# A nanobody against a bacterial UPF0033 domain-containing protein

The target is a bacterial UPF0033 domain-containing protein: MSAIVDATGLSCPQPVILTMNEIKKVGRGEITVLVDTVTSKENVSRAAIAQGWTLKSVEEEGETFRITITKS

The starting nanobody, numbered sequentially along its chain: EVQLVESGGGLVQPGGSLTLSCAASGFTVSNYGNAWYRQAPGKKRELVAGITFRGNTDYMDSVKGRFTISRDNAKNSVYLQMNSLRAEDTAVYYCATPRRKYTIISAENDYLWGQGTLVTVSS

A model of the two together, with the target as the first chain:
């Protein structure tokens, strides 16, 4: 586990920006990103894949989406 | 003036349980993300568990289901409940709080660190 990014309560484009910055900072590993809109879930997932990260899982817990991305 | 102080470490047998405590002073602990890291001899410090400023939790895979991070806002404290302990859990455990970027729990953040508490899991 490398990072946890809590982007709940944040609006576009902040969840993607936080995720992209953390991807650059960590370089590889496992990042959990928390968001609370479907749009942010889709945008974060798409941005991570574009950076060569793998979408390990997307889980919904109440109004929160938990996105787990990995890169070895 | 800001400070984190860990306690609760000790010697425990495999399969045992231990509760680590982290008392914060000089700031409100729940305004930030909080994390437990550990460092075994000769190894890198690793993120064990985190609780975000909104109360969301995550764990490293090897401790998932065995460890629980929590906080008590009335006591301004963070806890790590460790169950089903294994020899590989032997390490110095550190409580940490990001100084900036409170939405991020990551080893690359600027942190306030406690002094550490030693956990030894041995027969």
């Amino acid at each position: 586990m490398s990072a946890i990014v809590d982007a709940t309560g944040l609006s576009c484009p902040q969840p993607v920006i936080l995720t992209m910055n953390e991807i650059k900072k960590v370089g590889r590993g496992e990042i959990t990103v928390l968001v609370d809109t479907v749009t942010s879930k889709e945008n974060v997932s798409r941005a991570a894949i574009a950076q060569g990260w793998t979408l390990k899982s997307v889980e919904e817990e109440g109004e929160t989406f938990r996105i787990t991305i990995t890169k070895s | 003036e800001v400070q984190l102080v860990e306690s609760g470490g000790g010697l425990v047998q495999p399969g045992g349980s231990l509760t680590l405590s982290c008392a914060a002073s000089g700031f409100t602990v729940s305004n930030y993300g909080n994390a437990w890291y550990r460092q075994a001899p000769g190894k890198k410090r690793e993120l064990v568990a985190g609780i975000t400023f909104r109360g969301n939790t995550d764990y490293m895979d090897s401790v998932k289901g065995r460890f629980t991070i929590s906080r008590d806002n009335a006591k301004n404290s963070v806890y790590l409940q460790m169950n089903s302990l294994r020899a590989e859990d032997t390490a110095v455990y550190y409580c940490a709080t990001p100084r900036r970027k409170y939405t991020i729990i990551s080893a690359e953040n600027d942190y306030l660190w406690g002094q550490g508490t030693l956990v030894t899991v041995s027969s």

All structures and binding effects described here are computed, not measured.

(1) Introducing D58H is predicted to lower binding to the target. In the binder's CDR2, D58 forms a salt bridge with target R66, hydrogen-bonds to target T32 and rests against target I4. With histidine, the complex cannot be modelled reliably, probably because the larger, mostly neutral ring cannot replace a carboxylate beside arginine. The starting design remains the running best.

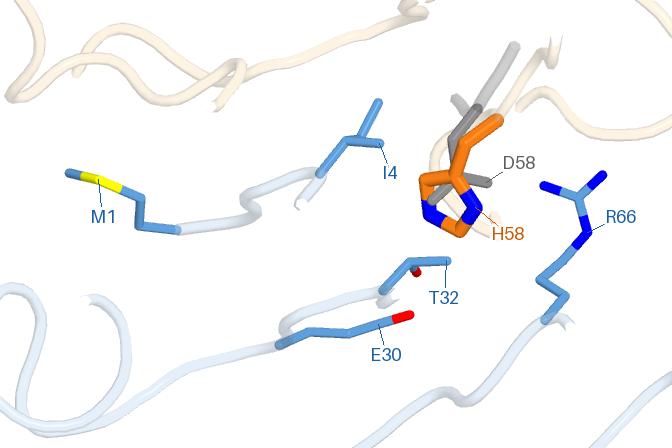
D58H near target I4, T32 and R66, with the old side chain gray, the new one orange and target residues blue. Dashes in these pictures mark polar contacts in a single prediction; some don't hold up in repeat predictions, and the text doesn't count them.

(2) Under E108G, the predicted affinity moves upward. In CDR3, E108 lies against target K25 and hydrogen-bonds to it through the backbone, but also brings its negative charge near target E22. Glycine only grazes that lysine. Binder I104 now reaches target E22, and binder K101 no longer sits near target K25. Relief of like-charge repulsion may outweigh the losses, which include the contacts of binder F53 and T103 with target D6. E108G is carried forward.

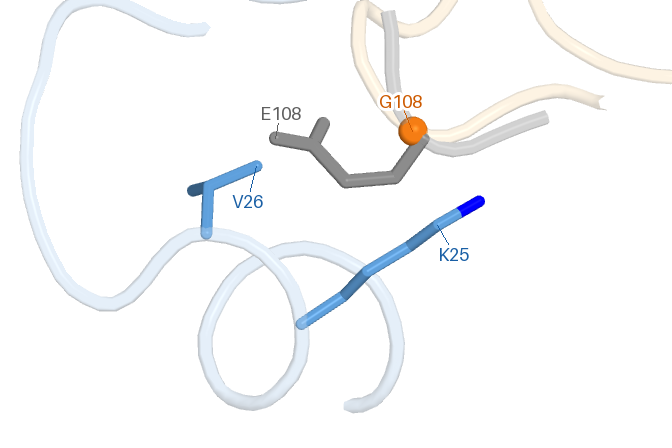
E108G beside target K25 and V26.

(3) For R54L+G108L, the predicted verdict is a large loss. In CDR2, R54 lies against target D6 and T8 and hydrogen-bonds to the latter's backbone, which a leucine side chain cannot do. The second leucine adds bulk near target K25. No dependable binding arrangement emerges, and either mutation could be responsible.

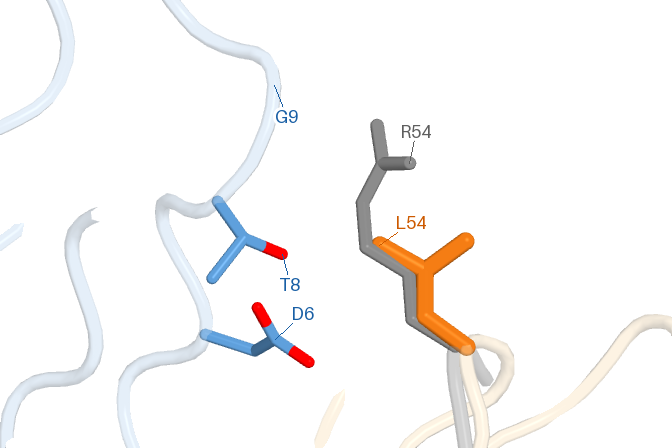
R54L, with the variant laid onto the earlier pose, near target D6, T8 and G9.

(4) The predicted affinity of the I105L+S106H variant, set against the running best, comes out far behind. In CDR3, L105 keeps the backbone hydrogen bond and packing with target I4. H106 touches target A3 and K25 but lacks the serine's hydrogen bond to target E22, and binder I104 also loses that glutamate. These losses may matter, although the two mutations are not separated here.

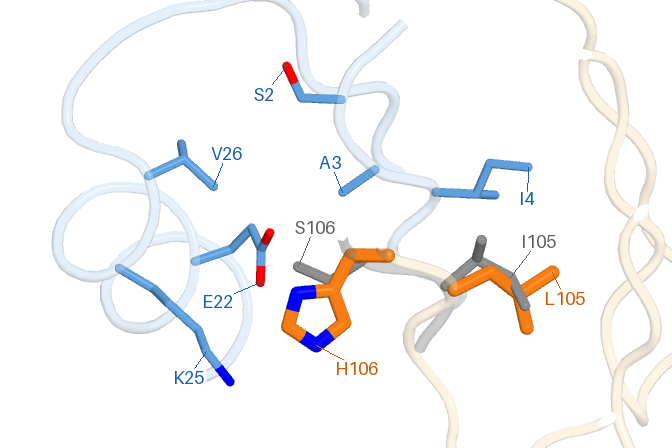
I105L+S106H among target A3, I4, E22 and K25.

(5) Introducing T103P is expected to raise binding to the target. T103, in CDR3, has no persistent contact in the running best. Proline restores the backbone-to-backbone hydrogen bond with target D6 and settles against target L18. Proline has no amide hydrogen but can accept a bond through its carbonyl, which the rigid ring may help hold in position. T103P is carried forward.

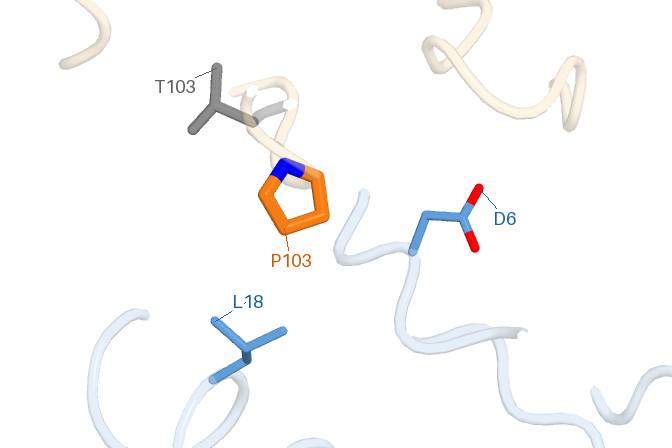
T103P beside target D6 and L18.

(6) Under I104V+S106Y, the modelled affinity moves sharply downward. The smaller V104 still contacts target V5 and E22. Y106 exchanges the hydrogen bond to target E22 for contact with target A3, and binder Y102 gains contact with target L18. The missing bond is a plausible cause, but shortening residue 104 may also contribute.

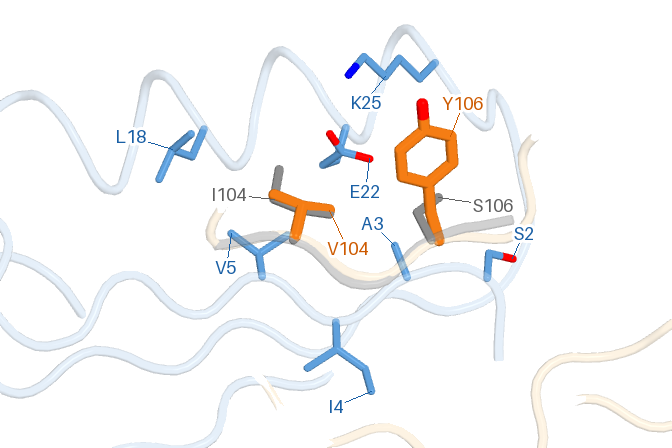
I104V+S106Y among target A3, V5, L18 and E22.

(7) The computed verdict on G108A is a large loss. G108 only brushes target K25, yet adding one methyl group leaves no reliably placed complex. The contacts do not explain this. The loop may need a backbone conformation that glycine adopts more easily, although the starting design accommodates glutamate here.

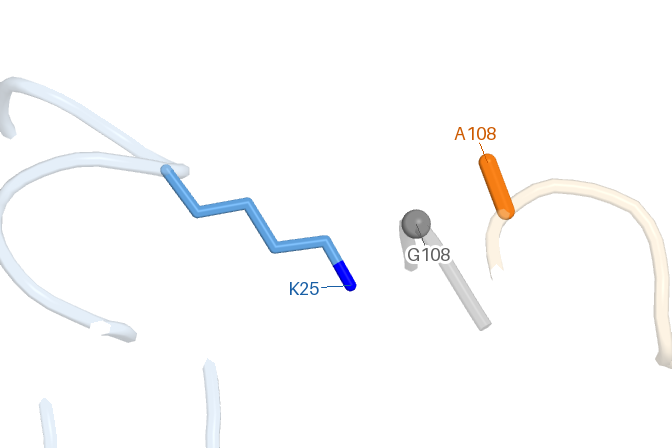
G108A, with the variant laid onto the earlier pose, near target K25.

(8) The R54V variant comes out far behind the running best in predicted affinity. Arginine lies along target D6 and T8 and hydrogen-bonds to both the backbone and side chain of that threonine. Valine keeps none of this and makes only glancing contact with target R66. This polar patch appears to need a long side chain that donates hydrogen bonds.

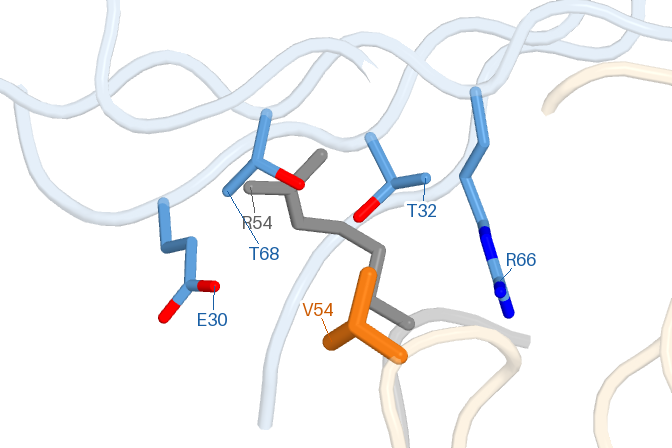
R54V, with the old binder laid onto the new pose, near target E30, T32 and R66.

(9) Introducing I105F is predicted to lower binding greatly. Phenylalanine retains the backbone bond and packing with target I4, which binder framework residue L47 now also touches. However, binder R54 loses its contact with target D6 and a hydrogen bond to target T8. The larger ring may shift the binder enough to disturb CDR2.

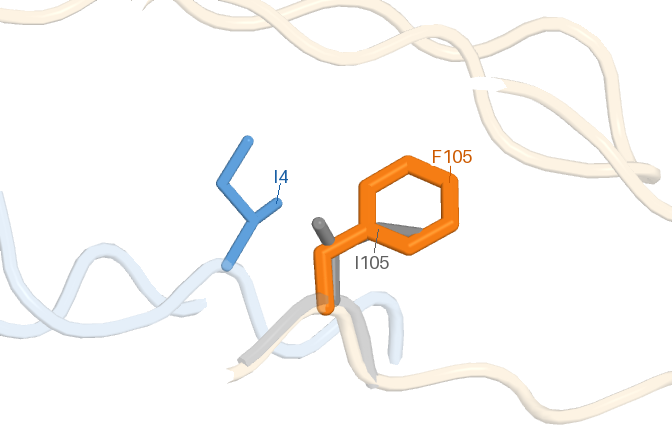
I105F beside target I4.

(10) Under S106H alone, the computed affinity moves downward. This time histidine preserves a hydrogen bond to target E22 and adds packing against target A3, E22 and K25. These richer contacts do not account for the loss; the ring may fit poorly in a space suited to serine.

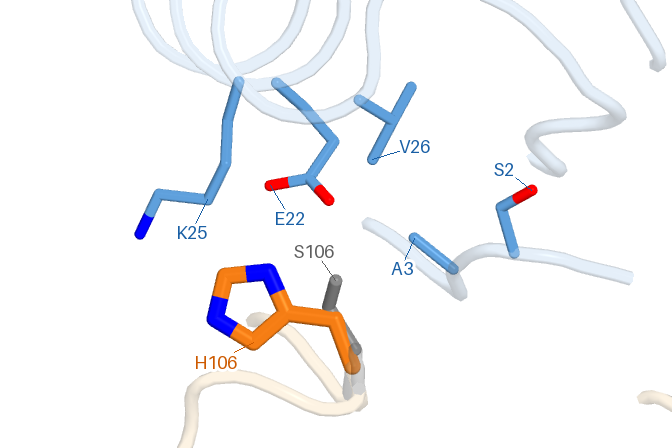
S106H among target A3, E22 and K25.

(11) For Y59W+P103A, the predicted verdict is a large loss. In CDR2, Y59 only skims target M1, and tryptophan adds just a faint contact with target R66. Alanine gives up the proline's backbone bond to target D6 and its contact with target L18, while binder N109 gains a hydrogen bond to target K25. Losing proline is the likelier cause, given trial 5, but tryptophan may share the blame.

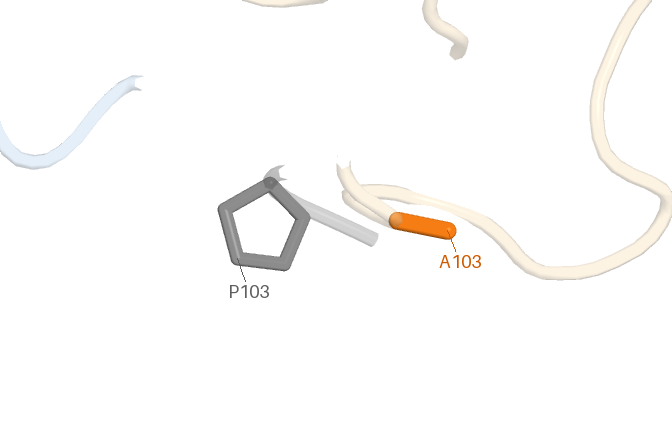
P103A, with the old binder laid onto the new pose and no target residue near enough to draw.

(12) The expected affinity of S106T+N109D, set against the running best, comes out far behind. T106 keeps the hydrogen bond to target E22 and presses against target E22 and K25, while binder I104 gains target L18. In CDR3, N109 lightly touches target K25, but aspartate makes no lasting contact despite its complementary charge. Crowding by threonine or an extra negative charge on the loop could each be at fault.

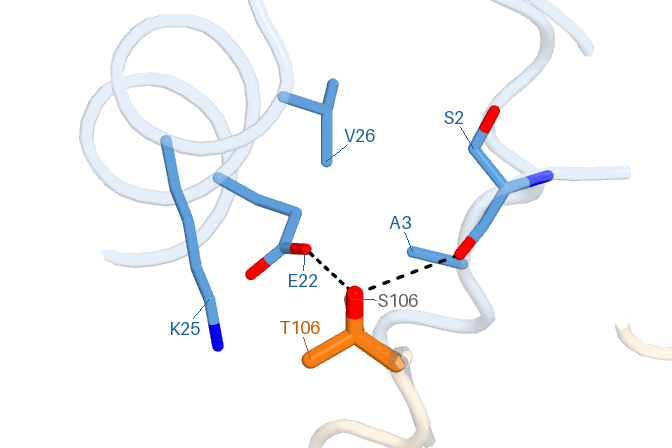
S106T among target A3, E22 and K25.

(13) Introducing N56H+P98L is predicted to raise binding. In CDR2, N56 hydrogen-bonds to target D6 and T8 and contacts target L34. Histidine keeps the bond to the aspartate and lies against both the threonine and the leucine. Binder residue 98 has no stable target contact before or after. Binder P103 gains packing with target D6, and binder N109 a hydrogen bond to target K25. The ring may suit this partly nonpolar patch, or L98 may reshape CDR3; neither effect is isolated. Both mutations are carried forward.

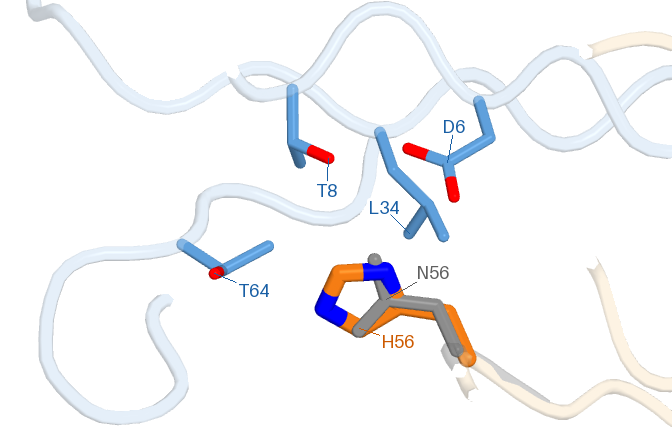
N56H among target D6, T8, L34 and T64.

(14) Under I105V+S106T, the predicted affinity moves steeply downward. V105 maintains the backbone bond and packing with target I4. T106 keeps the bond to target E22, packs against target A3 and E22, and bonds to the backbone of target S2. Binder T52 also reaches target I4. The contacts offer no clear reason for the decline.

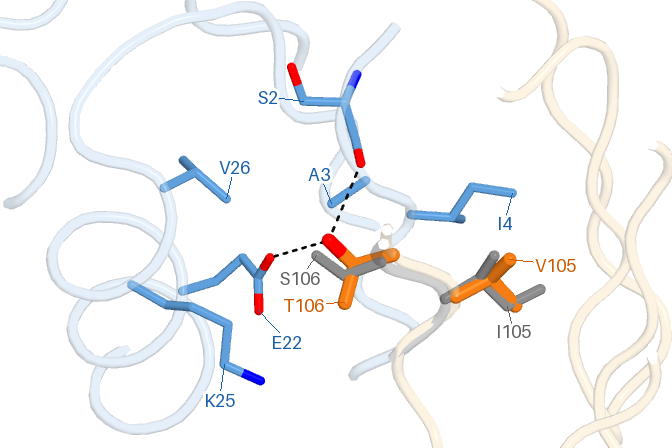
I105V+S106T among target S2, A3, I4 and E22.

(15) The computed verdict on R100K is roughly neutral. Neither side chain at this CDR3 position engages the target consistently, and the positive charge is conserved, which probably explains the tolerance. The running best keeps R100.

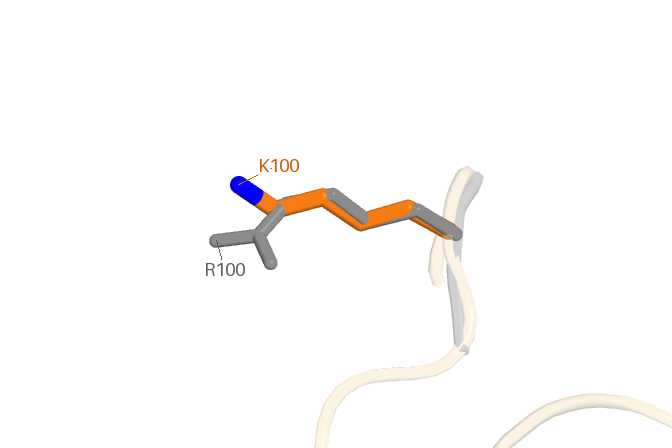
R100K, with no target residue near enough to draw.

(16) In modelled affinity, the D58K+S106K variant comes out far behind the running best, and no trustworthy complex emerges. D58K replaces the salt-bridge partner of target R66 with a like charge. S106K puts a long side chain where a small hydroxyl bonds to target E22. Lysine could in principle pair with that glutamate, but earlier trials suggest that both positions resist change.

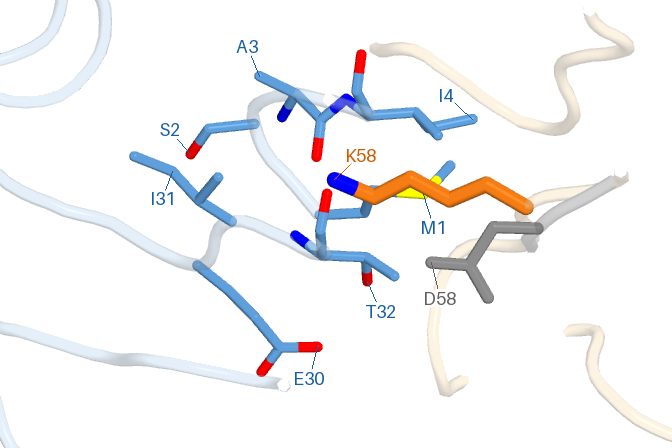
D58K, with the variant laid onto the earlier pose, near target M1, I4, E30 and T32.

(17) Introducing T52R+S106N is expected to lower binding substantially. In CDR2, T52 sits against target D6 and hydrogen-bonds to it, while binder S106 bonds to target E22. The variant cannot be placed on the target with confidence. Both mutations enlarge a small hydroxyl-bearing residue, so crowding at either site is plausible.

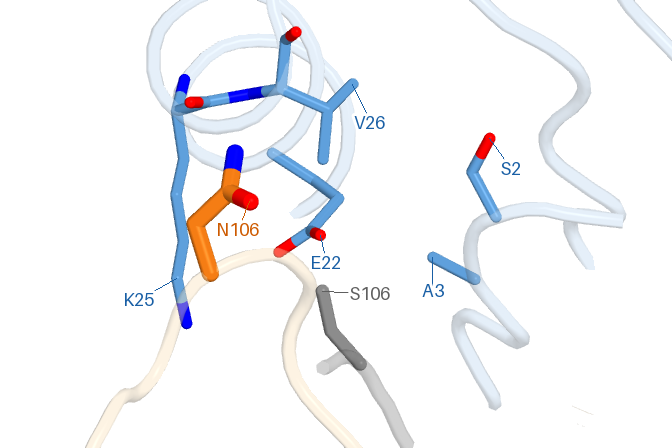
S106N, with the variant laid onto the earlier pose, near target A3, E22 and K25.

The overall best design carries N56H+P98L+T103P+E108G, has a confidently modelled interface and is predicted to bind far better than the start: EVQLVESGGGLVQPGGSLTLSCAASGFTVSNYGNAWYRQAPGKKRELVAGITFRGHTDYMDSVKGRFTISRDNAKNSVYLQMNSLRAEDTAVYYCATLRRKYPIISAGNDYLWGQGTLVTVSS

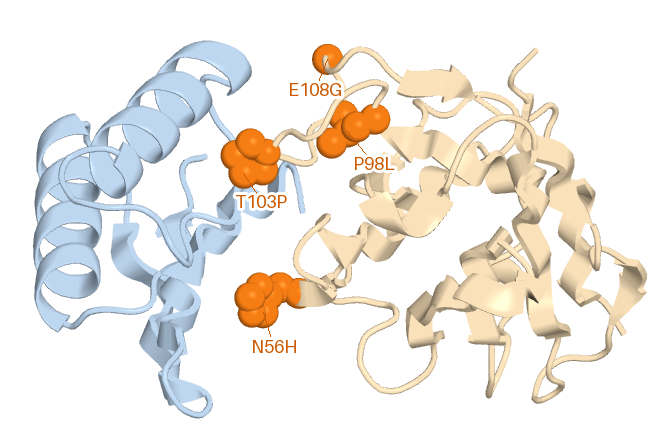
The final complex, with the target pale blue, the binder pale orange and the side chains of N56H+P98L+T103P+E108G as orange spheres.

The predictions favor a binder whose CDR3 backbone pairs with the target strand running from I4 to D6. Binder P103 and I105 supply those hydrogen bonds, while hydrophobic binder I104 covers target V5, L18 and E22. Binder position 106 prefers a small serine bonded to target E22, position 108 does best as glycine, and N109 offers a neutral amide to target K25.

In CDR2, the predictions favor polar side chains around target D6 and T8: a compact threonine at 52, a long hydrogen-bond donor at 54, and histidine at 56, which is tested only together with L98. Binder position 58 calls for a carboxylate facing target T32 and R66.

The changes to avoid, by these predictions, are removing the charge of binder D58, making position 54 aliphatic, placing phenylalanine at 105 and enlarging G108. Every variant that alters binder I105 or S106 falls behind, even when it gains contacts, so close fit appears to matter more here than added contact.